# Substitutions in a nanobody designed against a bacterial aldolase

The starting design was a 124-residue nanobody, modelled against a patch of strands and adjoining loops on 2,4-dihydroxyhept-2-ene-1,7-dioic acid aldolase from Pseudomonadota. All structures and binding outcomes described here were computed rather than measured.

Target sequence: MPASRAVVPTAHASRYLQQLCKHWGHKFEVSFDPAQGRVKLPFGPVDLLADDVALTVTCTIEGDGDLARMQQVVADHLNRFAHREGELAFAWQPLA

Starting nanobody: QVQLQESGGGLVQTGGSLRLSCKASGRTFNTLIYAWSRQAPGKQREFVASILVASGNTYYSGSVKGRFTVSRDNAKETVYLQMNDLKPEDSAVYYCAALVRYLEGGRERVRSYWGRGTQVTVSS

Folding the sequences together gives this model.
Amino acid sequence: MPASRAVVPTAHASRYLQQLCKHWGHKFEVSFDPAQGRVKLPFGPVDLLADDVALTVTCTIEGDGDLARMQQVVADHLNRFAHREGELAFAWQPLA
Amino acid sequence: QVQLQESGGGLVQTGGSLRLSCKASGRTFNTLIYAWSRQAPGKQREFVASILVASGNTYYSGSVKGRFTVSRDNAKETVYLQMNDLKPEDSAVYYCAALVRYLEGGRERVRSYWGRGTQVTVSS
């Protein structure tokens, strides 16, 4: 299954994780706490890990979805929460 | 575990420059990011700059972009922060951090390690 990871530098990782999970909890299966989260999107799961220096985001395709499109959807949603610090930097790297 | 030691802080006048160094040692091979953060008295710690180990890509907060440059010497396991055109609002304790990937029970996890910080004071 295609997967990729971005390690997104921010001091606000837990806040963004929780905002994203609460936002998508209205439409999708979501479980989370302040340090970790999982959202089951139609593409496949998004896994989030939060600590003091970064938000780590892992996108995994299940089925026939487009990994690049999944990455874009996730990054766009997270950037909507990052208004105080400007646009978050996503450098997606494939997982082996 | 990873140990981080910052150096290069000090007193400088507005418009001046400083170069901070962060020496990383220990089990550094799974490090994903080195980052600089800073904290002024009475304020929350804020992100300054980072460098991704795999790609070398760099990222900056808006308040320092164009004035600060982060770089890394792979052979020395040292990360630098070149700070130019310094302003009084840049005064803070600057911390180096490393985000390290590890496996716990077969699951991928991350943990941050922090240095003790170095004081930068910019006088007017």
């Amino acid at each position: 299954m295609p997967a990729s990871r971005a390690v997104v530098p921010t001091a606000h990782a837990s806040r963004y994780l929780q905002q994203l999970c609460k936002h998508w909890g209205h439409k999708f299966e979501v479980s989370f706490d302040p340090a970790q989260g999982r959202v089951k999107l139609p593409f496949g799961p998004v896994d989030l890990l939060a600590d003091d220096v970064a938000l780590t985001v892992t996108c995994t395709i299940e089925g026939d979805g487009d990994l690049a499109r999944m990455q874009q959807v996730v990054a766009d949603h997270l950037n909507r929460f990052a208004h105080r610090e400007g646009e978050l930097a996503f450098a997606w790297q494939p997982l082996a | 575990q990873v140990q981080l030691q910052e150096s290069g802080g000090g007193l400088v006048q507005t418009g001046g420059s400083l170069r901070l160094s962060c020496k990383a040692s220990g089990r550094t091979f799974n490090t994903l990011i080195y980052a600089w953060s800073r904290q002024a008295p009475g304020k929350q710690r804020e992100f300054v700059a980072s460098i991704l180990v795999a790609s070398g890509n760099t990222y900056y907060s808006g308040s320092v972009k164009g004035r600060f440059t982060v770089s890394r010497d792979n052979a020395k396991e040292t990360v630098y922060l070149q700070m130019n055109d310094l302003k009084p609002e840049d005064s803070a304790v600057y911390y180096c951090a490393a985000l390290v990937r590890y496996l716990e029970g077969g699951r991928e996890r991350v943990r941050s390690y922090w240095g003790r910080g170095t004081q930068v004071t910019v006088s007017s």

Residues are numbered sequentially along each chain, without an antibody numbering scheme.

The interface was mostly hydrophobic. In CDR1, Leu32 and Ile33 rested on the target's Val7. Framework Phe47 joined Ser50 and Tyr59 of CDR2 around target Pro9, with Tyr59 also reaching target Ala89. In CDR3, Leu99 lay against target Asp51 and Val53, Val110 against target Leu49, and Ser112 against Val53, while framework Trp114 covered target Asp52 and Val53. The target's Arg5 formed a salt bridge with binder Glu108 and also lay near binder Arg101.

Each round made substitutions in the parent sequence, meaning the best design up to that point.

## Round 1: Val110Ile and Arg111Thr

In CDR3, Val110 sat on target Leu49, and Arg111 grazed target Asp51. The Val110Ile and Arg111Thr variant was predicted to bind less strongly than the parent sequence and was dropped.

It could not be placed reliably on the target, so there were no new contacts to inspect. The larger isoleucine may have fitted poorly against Leu49, but the two substitutions were not separated here.

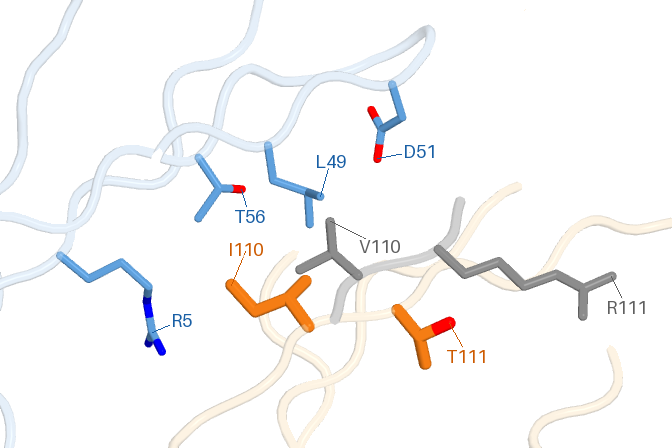
Val110Ile and Arg111Thr near target Arg5, Leu49, Asp51 and Thr56, with old side chains in gray, new ones in orange and target residues in blue. Dashes in these pictures mark polar contacts in a single prediction; the text counts only contacts that most of the models share.

## Round 2: Tyr34Met and Arg101Leu

Tyr34 in CDR1 had no consistent target contact, while Arg101 in CDR3 held its positive charge close to target Arg5. Together, Tyr34Met and Arg101Leu made the nanobody a far tighter binder in the prediction, and both were carried forward.

Met34 likewise found no steady partner, and Leu101 only brushed target Arg5 and Leu49. Binder Trp114 even lost its packing on target Asp52. With so little new contact, relief of charge repulsion at Arg5 was the likeliest explanation, although Met34 could have helped indirectly.

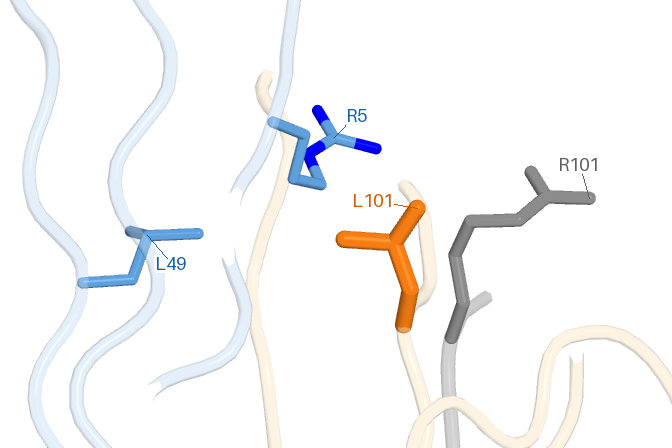
Arg101Leu beside target Arg5 and Leu49.

## Round 3: Ser112Ile

In the new parent sequence, Ser112 of CDR3 hydrogen-bonded to target Asp51 through both backbone and side chain, and leaned on target Val53. Predicted binding after Ser112Ile was far weaker, so serine stayed.

No dependable bound structure emerged. Isoleucine removes the hydroxyl and would put a larger, nonpolar group beside the aspartate's carboxylate, which probably explained the loss.

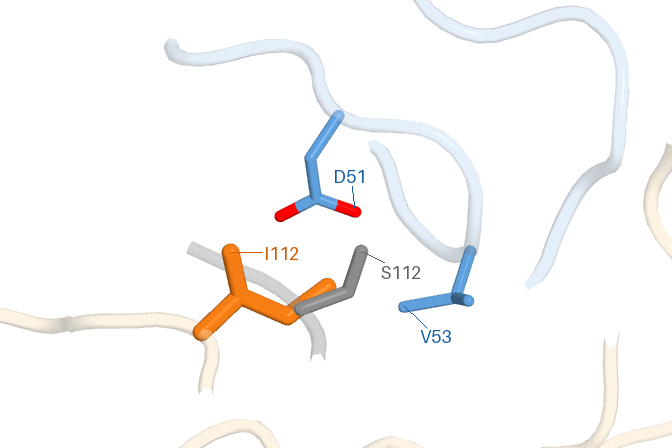
Ser112Ile beside target Asp51 and Val53.

## Round 4: Leu52Ala and Glu104Val

Leu52 in CDR2 lightly touched target Val7 and Ala91, whereas Glu104 in CDR3 made no lasting contact. In the model, the Leu52Ala and Glu104Val variant seemed to bind much less strongly than the parent sequence, and it was discarded.

Its position on the target was uncertain. Alanine may have left a hydrophobic gap, or valine may have disturbed CDR3, but the sparse original contacts did not account for so large an effect.

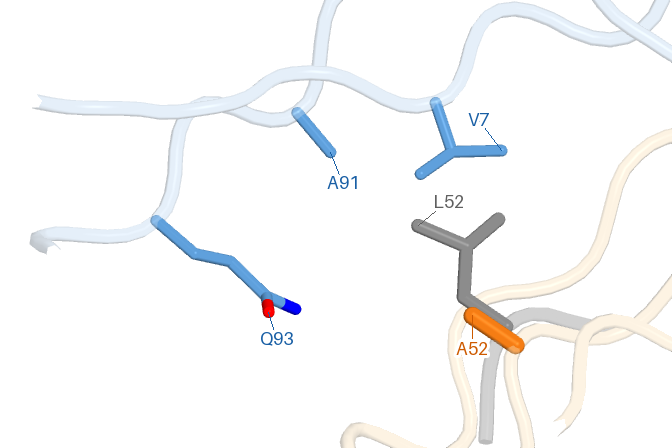
Leu52Ala, laid onto the parent's pose, with target Val7, Ala91 and Gln93.

## Round 5: Ser50Thr and Arg111Lys

Ser50 of CDR2 lay against target Pro9, and Arg111 of CDR3 skimmed target Asp51. Ser50Thr with Arg111Lys was predicted to make a far looser binder, and neither was kept.

The variant had no well-defined binding mode. Both changes were chemically conservative, and although threonine's extra methyl might have crowded Pro9, the cause remained unresolved.

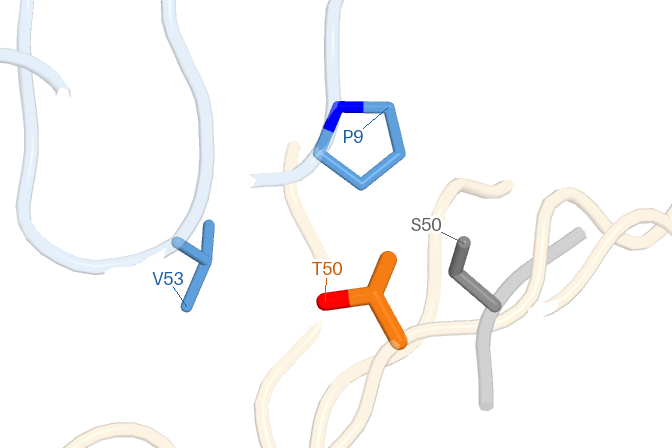
Ser50Thr with target Pro9 and Val53.

## Round 6: Ile33Phe and Ser50Thr

Ile33 of CDR1 contacted target Val7 and Pro9, sharing the proline with binder Ser50. Computed binding after Ile33Phe and Ser50Thr was weaker, leaving the parent sequence unchanged.

Phe33 kept Val7 but traded Pro9 for target Val53 and Ala54, while Thr50 stayed on Pro9. Binder Ser112 lost its packing on Val53, and binder Arg107 came near the like-charged target Arg38. The added bulk may have shifted the nanobody unfavorably, though neither substitution could be blamed alone.

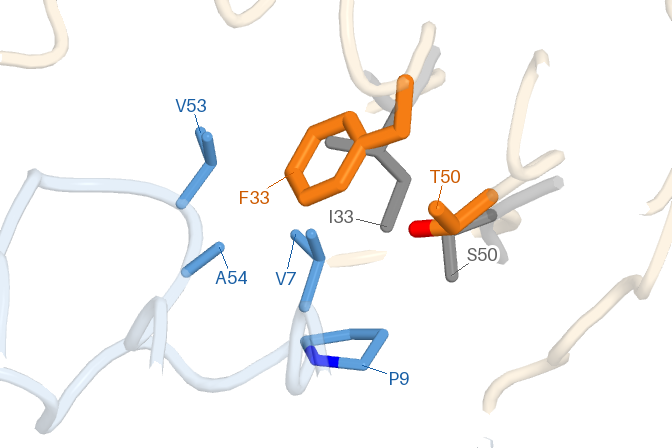
Ile33Phe and Ser50Thr with target Val7, Pro9, Val53 and Ala54.

## Round 7: Asn57Ile

Asn57 in CDR2 only just reached Ala91, in a target loop. The Asn57Ile variant was predicted to bind more strongly and became the parent sequence.

Ile57 settled against Ala91, and binder Leu52 now packed against target Val7. An alanine side chain offers an amide no hydrogen-bonding partner, so a nonpolar residue probably suited this spot better.

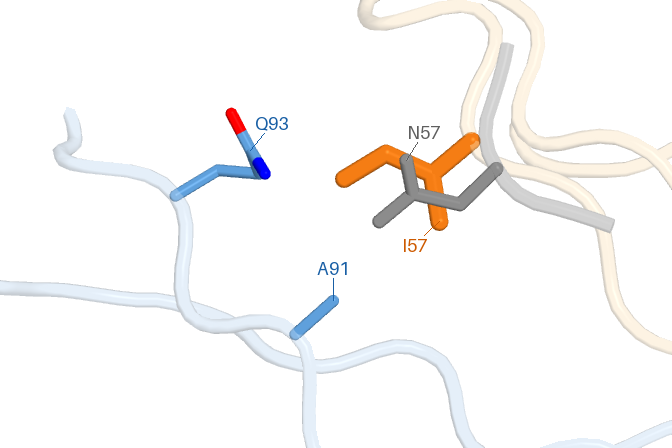
Asn57Ile near target Ala91 and Gln93.

## Round 8: Arg111Thr and Ser112Thr

These CDR3 neighbors both met target Asp51, Arg111 glancingly and Ser112 through hydrogen bonds, with the serine also touching target Val53. Arg111Thr and Ser112Thr together gave a much looser binder in the calculation and were set aside.

Yet Thr111 gained a backbone hydrogen bond to Asp51, Thr112 kept the serine's contacts and added packing on target Asp52, and binder Trp114 hydrogen-bonded to Asp52. These contacts did not explain the loss.

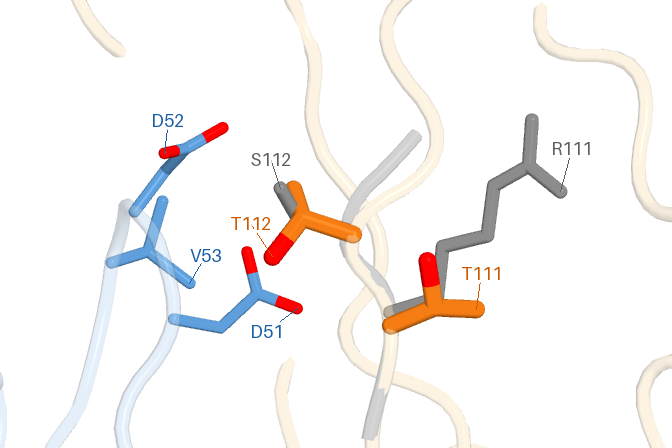
Ser112Thr and Arg111Thr alongside target Asp51, Asp52 and Val53.

## Round 9: Ser50Ala and Val110Ala

Binder Ser50 now made only marginal contact with target Pro9, while binder Val110 still rested on target Leu49. Modelled binding after Ser50Ala and Val110Ala was about the same, and the parent sequence was retained.

Each alanine packed against its predecessor's partner. Binder Ile33 also regained Pro9, and binder Tyr59 hydrogen-bonded to the backbone of target Val7. Neither the serine hydroxyl nor the full valine seemed essential, although opposing effects could have cancelled.

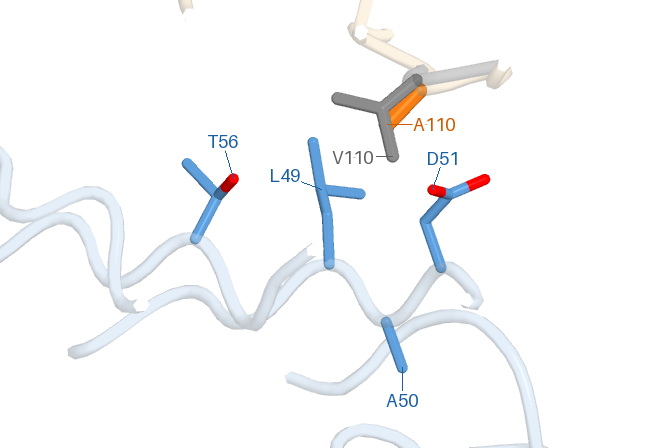
Val110Ala with target Leu49, Ala50, Asp51 and Thr56.

## Round 10: Ser112Tyr

Binder Ser112, hydrogen-bonded to target Asp51 and tucked against target Val53, was changed to tyrosine. The Ser112Tyr variant was computed to bind far less strongly than the parent sequence and was rejected.

It yielded no trustworthy complex. Tyrosine has a hydroxyl, but carries it at the far end of a ring that was probably too large for a place where the binder's backbone approached the target so closely.

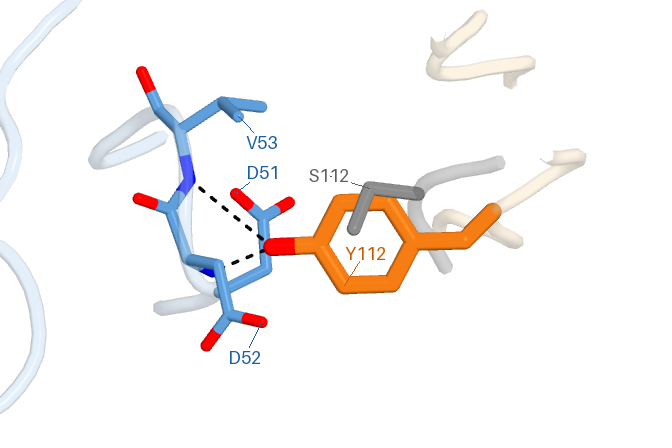
Ser112Tyr near target Asp51, Asp52 and Val53.

## Round 11: Ile33Val and Ser55Asn

Ile33 in CDR1 lay on target Val7, and Ser55 in CDR2 brushed target Gln93. Ile33Val with Ser55Asn was expected to make the nanobody a far looser binder, and the pair went no further.

Val33 still reached Val7, Asn55 hydrogen-bonded to Gln93, and binder Ser112 gained a hydrogen bond to target Asp52. The contacts gave no clear reason for the drop. Valine may have buried less surface, and exposed hydrogen bonds often add little because water competes for them.

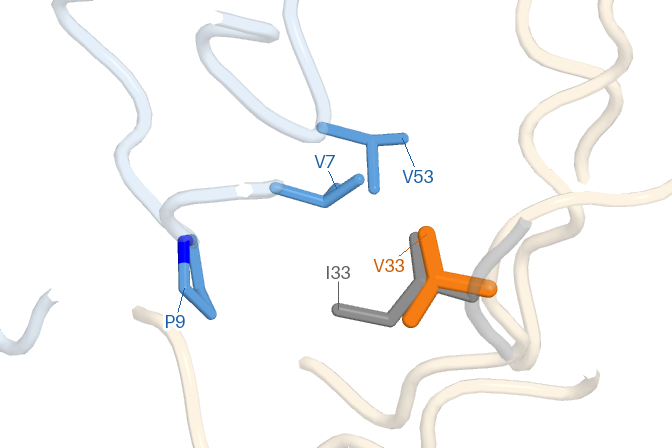
Ile33Val with target Val7, Pro9 and Val53.

## Round 12: Arg111Thr

Binder Arg111, with its faint contact to target Asp51, was now replaced on its own. Predicted binding after Arg111Thr was essentially unchanged, and arginine stayed.

Thr111 touched Asp51 just as lightly, suggesting that this side chain mattered little. The losses in rounds 1 and 8 therefore probably involved the accompanying substitutions, either alone or in combination with Thr111.

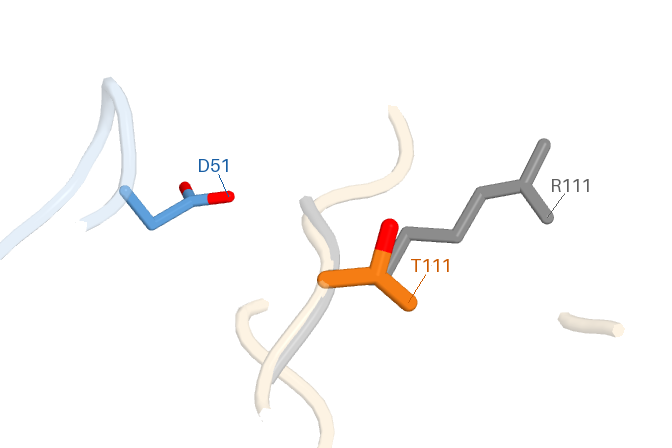
Arg111Thr beside target Asp51.

## Round 13: Ile33Leu, Tyr102Phe and Ser112Thr

Binder Ile33 rested on target Val7. In CDR3, Tyr102 had no stable partner, and Ser112 engaged target Asp51 and Val53. The variant with Ile33Leu, Tyr102Phe and Ser112Thr was predicted to bind more strongly than the parent sequence, and all three were carried forward.

Leu33 spanned Val7 and Val53, while Phe102 still made no steady contact. Thr112 preserved the serine's interactions and added packing on target Asp52, to which binder Trp114 now hydrogen-bonded. Binder Phe47 lost its packing on target Pro9.

Leucine's bridging of the two valines was a plausible source of the gain, but no substitution was isolated. Thr112 had made the same contacts in the unfavorable round 8, so its value apparently depended on the surrounding sequence.

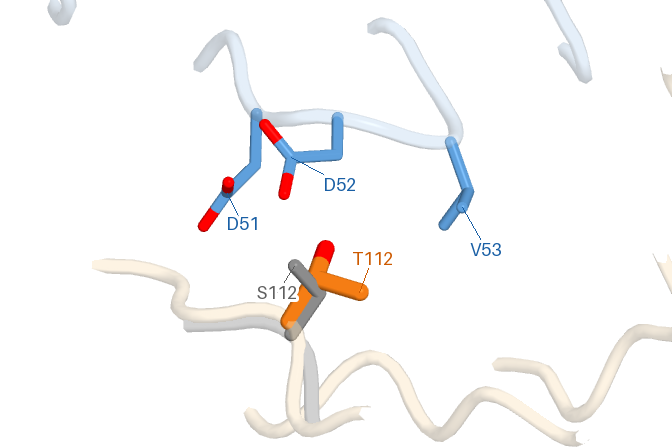
Ser112Thr with target Asp51, Asp52 and Val53.

## Round 14: Leu52Met

Leu52 of CDR2 sat against target Val7. Leu52Met made the nanobody a looser binder in the model, so leucine was retained.

Met52 still contacted Val7, and binder Phe47 returned to target Pro9, so the contacts offered little explanation. The flexible methionine may have cost more to hold in place than the branched leucine.

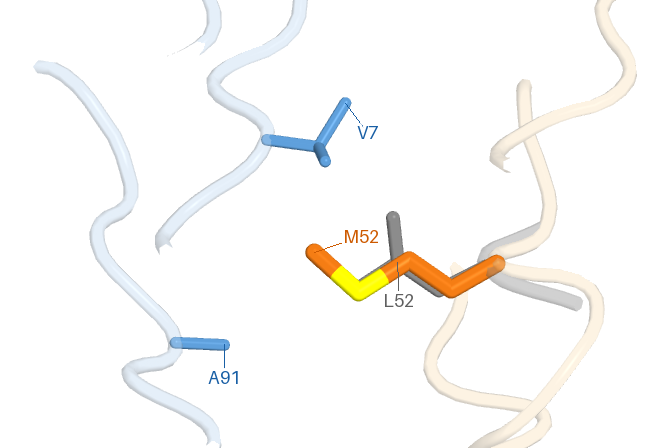
Leu52Met near target Val7 and Ala91.

## Round 15: Val110Lys

Val110 of CDR3 covered Leu49 on a target strand. Computed binding after Val110Lys was far weaker, and the substitution was dropped.

The variant found no convincing position on the target. Lysine would bring a long, charged side chain onto a hydrophobic contact, a cost that the nearby target Asp51 apparently could not offset.

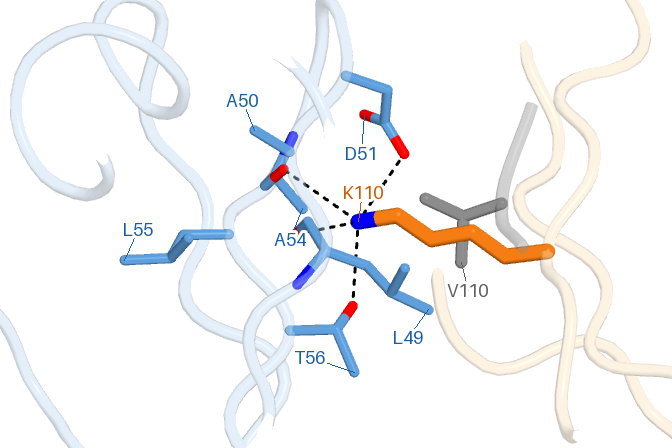
Val110Lys with target Leu49, Asp51, Thr56 and their neighbors.

## Round 16: Tyr59Asp and Arg109Gly

Tyr59 of CDR2 lay across target Pro9 and Ala89, and Arg109 of CDR3 hydrogen-bonded to target Gln36. The Tyr59Asp and Arg109Gly variant was predicted to bind much less strongly than the parent sequence and was not adopted.

Asp59 kept Pro9 but lost Ala89, while Gly109 lost the hydrogen bond and merely grazed target Leu49. Binder Phe47 and Ile57 gained packing on target Pro9 and Ala91, respectively. Loss of the aromatic cover, loss of the hydrogen bond and a more flexible CDR3 could each have contributed.

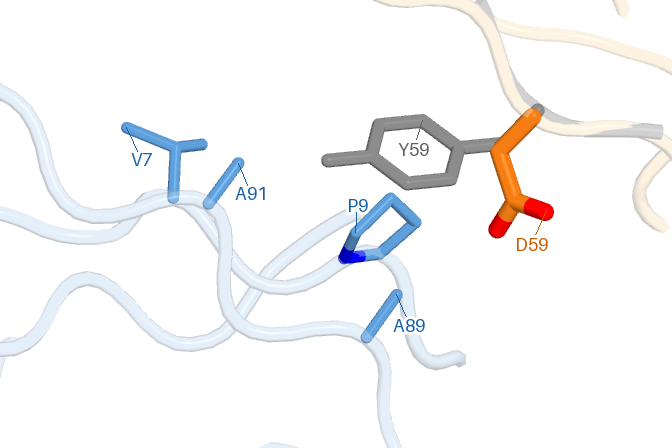
Tyr59Asp with target Val7, Pro9, Ala89 and Ala91.

## The final design

The best design came from round 13 and carried Ile33Leu, Tyr34Met, Asn57Ile, Arg101Leu, Tyr102Phe and Ser112Thr. It was predicted to bind far more strongly than the starting nanobody, and its interface was modelled with confidence.

Final sequence: QVQLQESGGGLVQTGGSLRLSCKASGRTFNTLLMAWSRQAPGKQREFVASILVASGITYYSGSVKGRFTVSRDNAKETVYLQMNDLKPEDSAVYYCAALVLFLEGGRERVRTYWGRGTQVTVSS

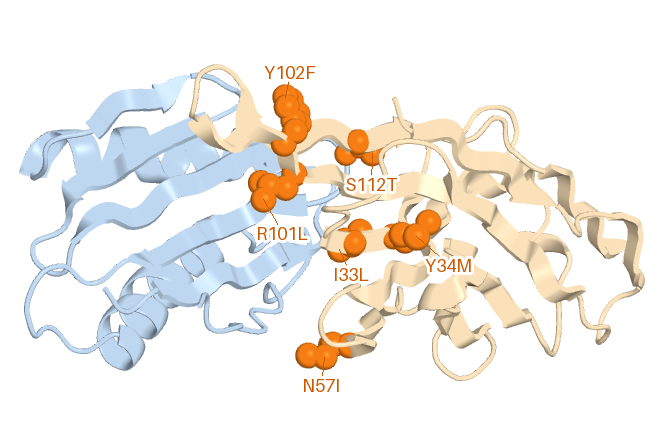
The whole final complex, with the target in pale blue, the binder in pale orange and side chains that differ from the start as orange spheres.

## What this target wants from a binder

The predictions favored medium-sized aliphatic side chains over the target's Val7 and Val53, supplied by binder Leu32, Leu33, Leu52 and Leu99. Leucine did better than methionine at binder position 52, and variants with phenylalanine or valine at 33 fared poorly, though each carried another change. At binder position 57, isoleucine was preferred to asparagine, even though its packing on target Ala91 was not consistently present. The binder's aromatic Tyr59 covered target Pro9 and Ala89, and its Trp114 covered target Asp52 and Val53.

Along CDR3, the favored design paired Glu108 with target Arg5 and Arg109 with target Gln36. Binder position 110 suited a small nonpolar residue against target Leu49. Position 112 called for a small hydroxyl side chain to hydrogen-bond with target Asp51, either serine or, in a suitable background, threonine. The largest predicted gain came with a pair of substitutions that made binder position 101 neutral beside target Arg5.

The predictions thus argued against positive charge at binder position 110 and probably 101, against bulk at 112, and against stripping Tyr59 and Arg109 together. They did not reward extra hydrogen bonds for their own sake, since some variants gained them and still had much weaker predicted binding.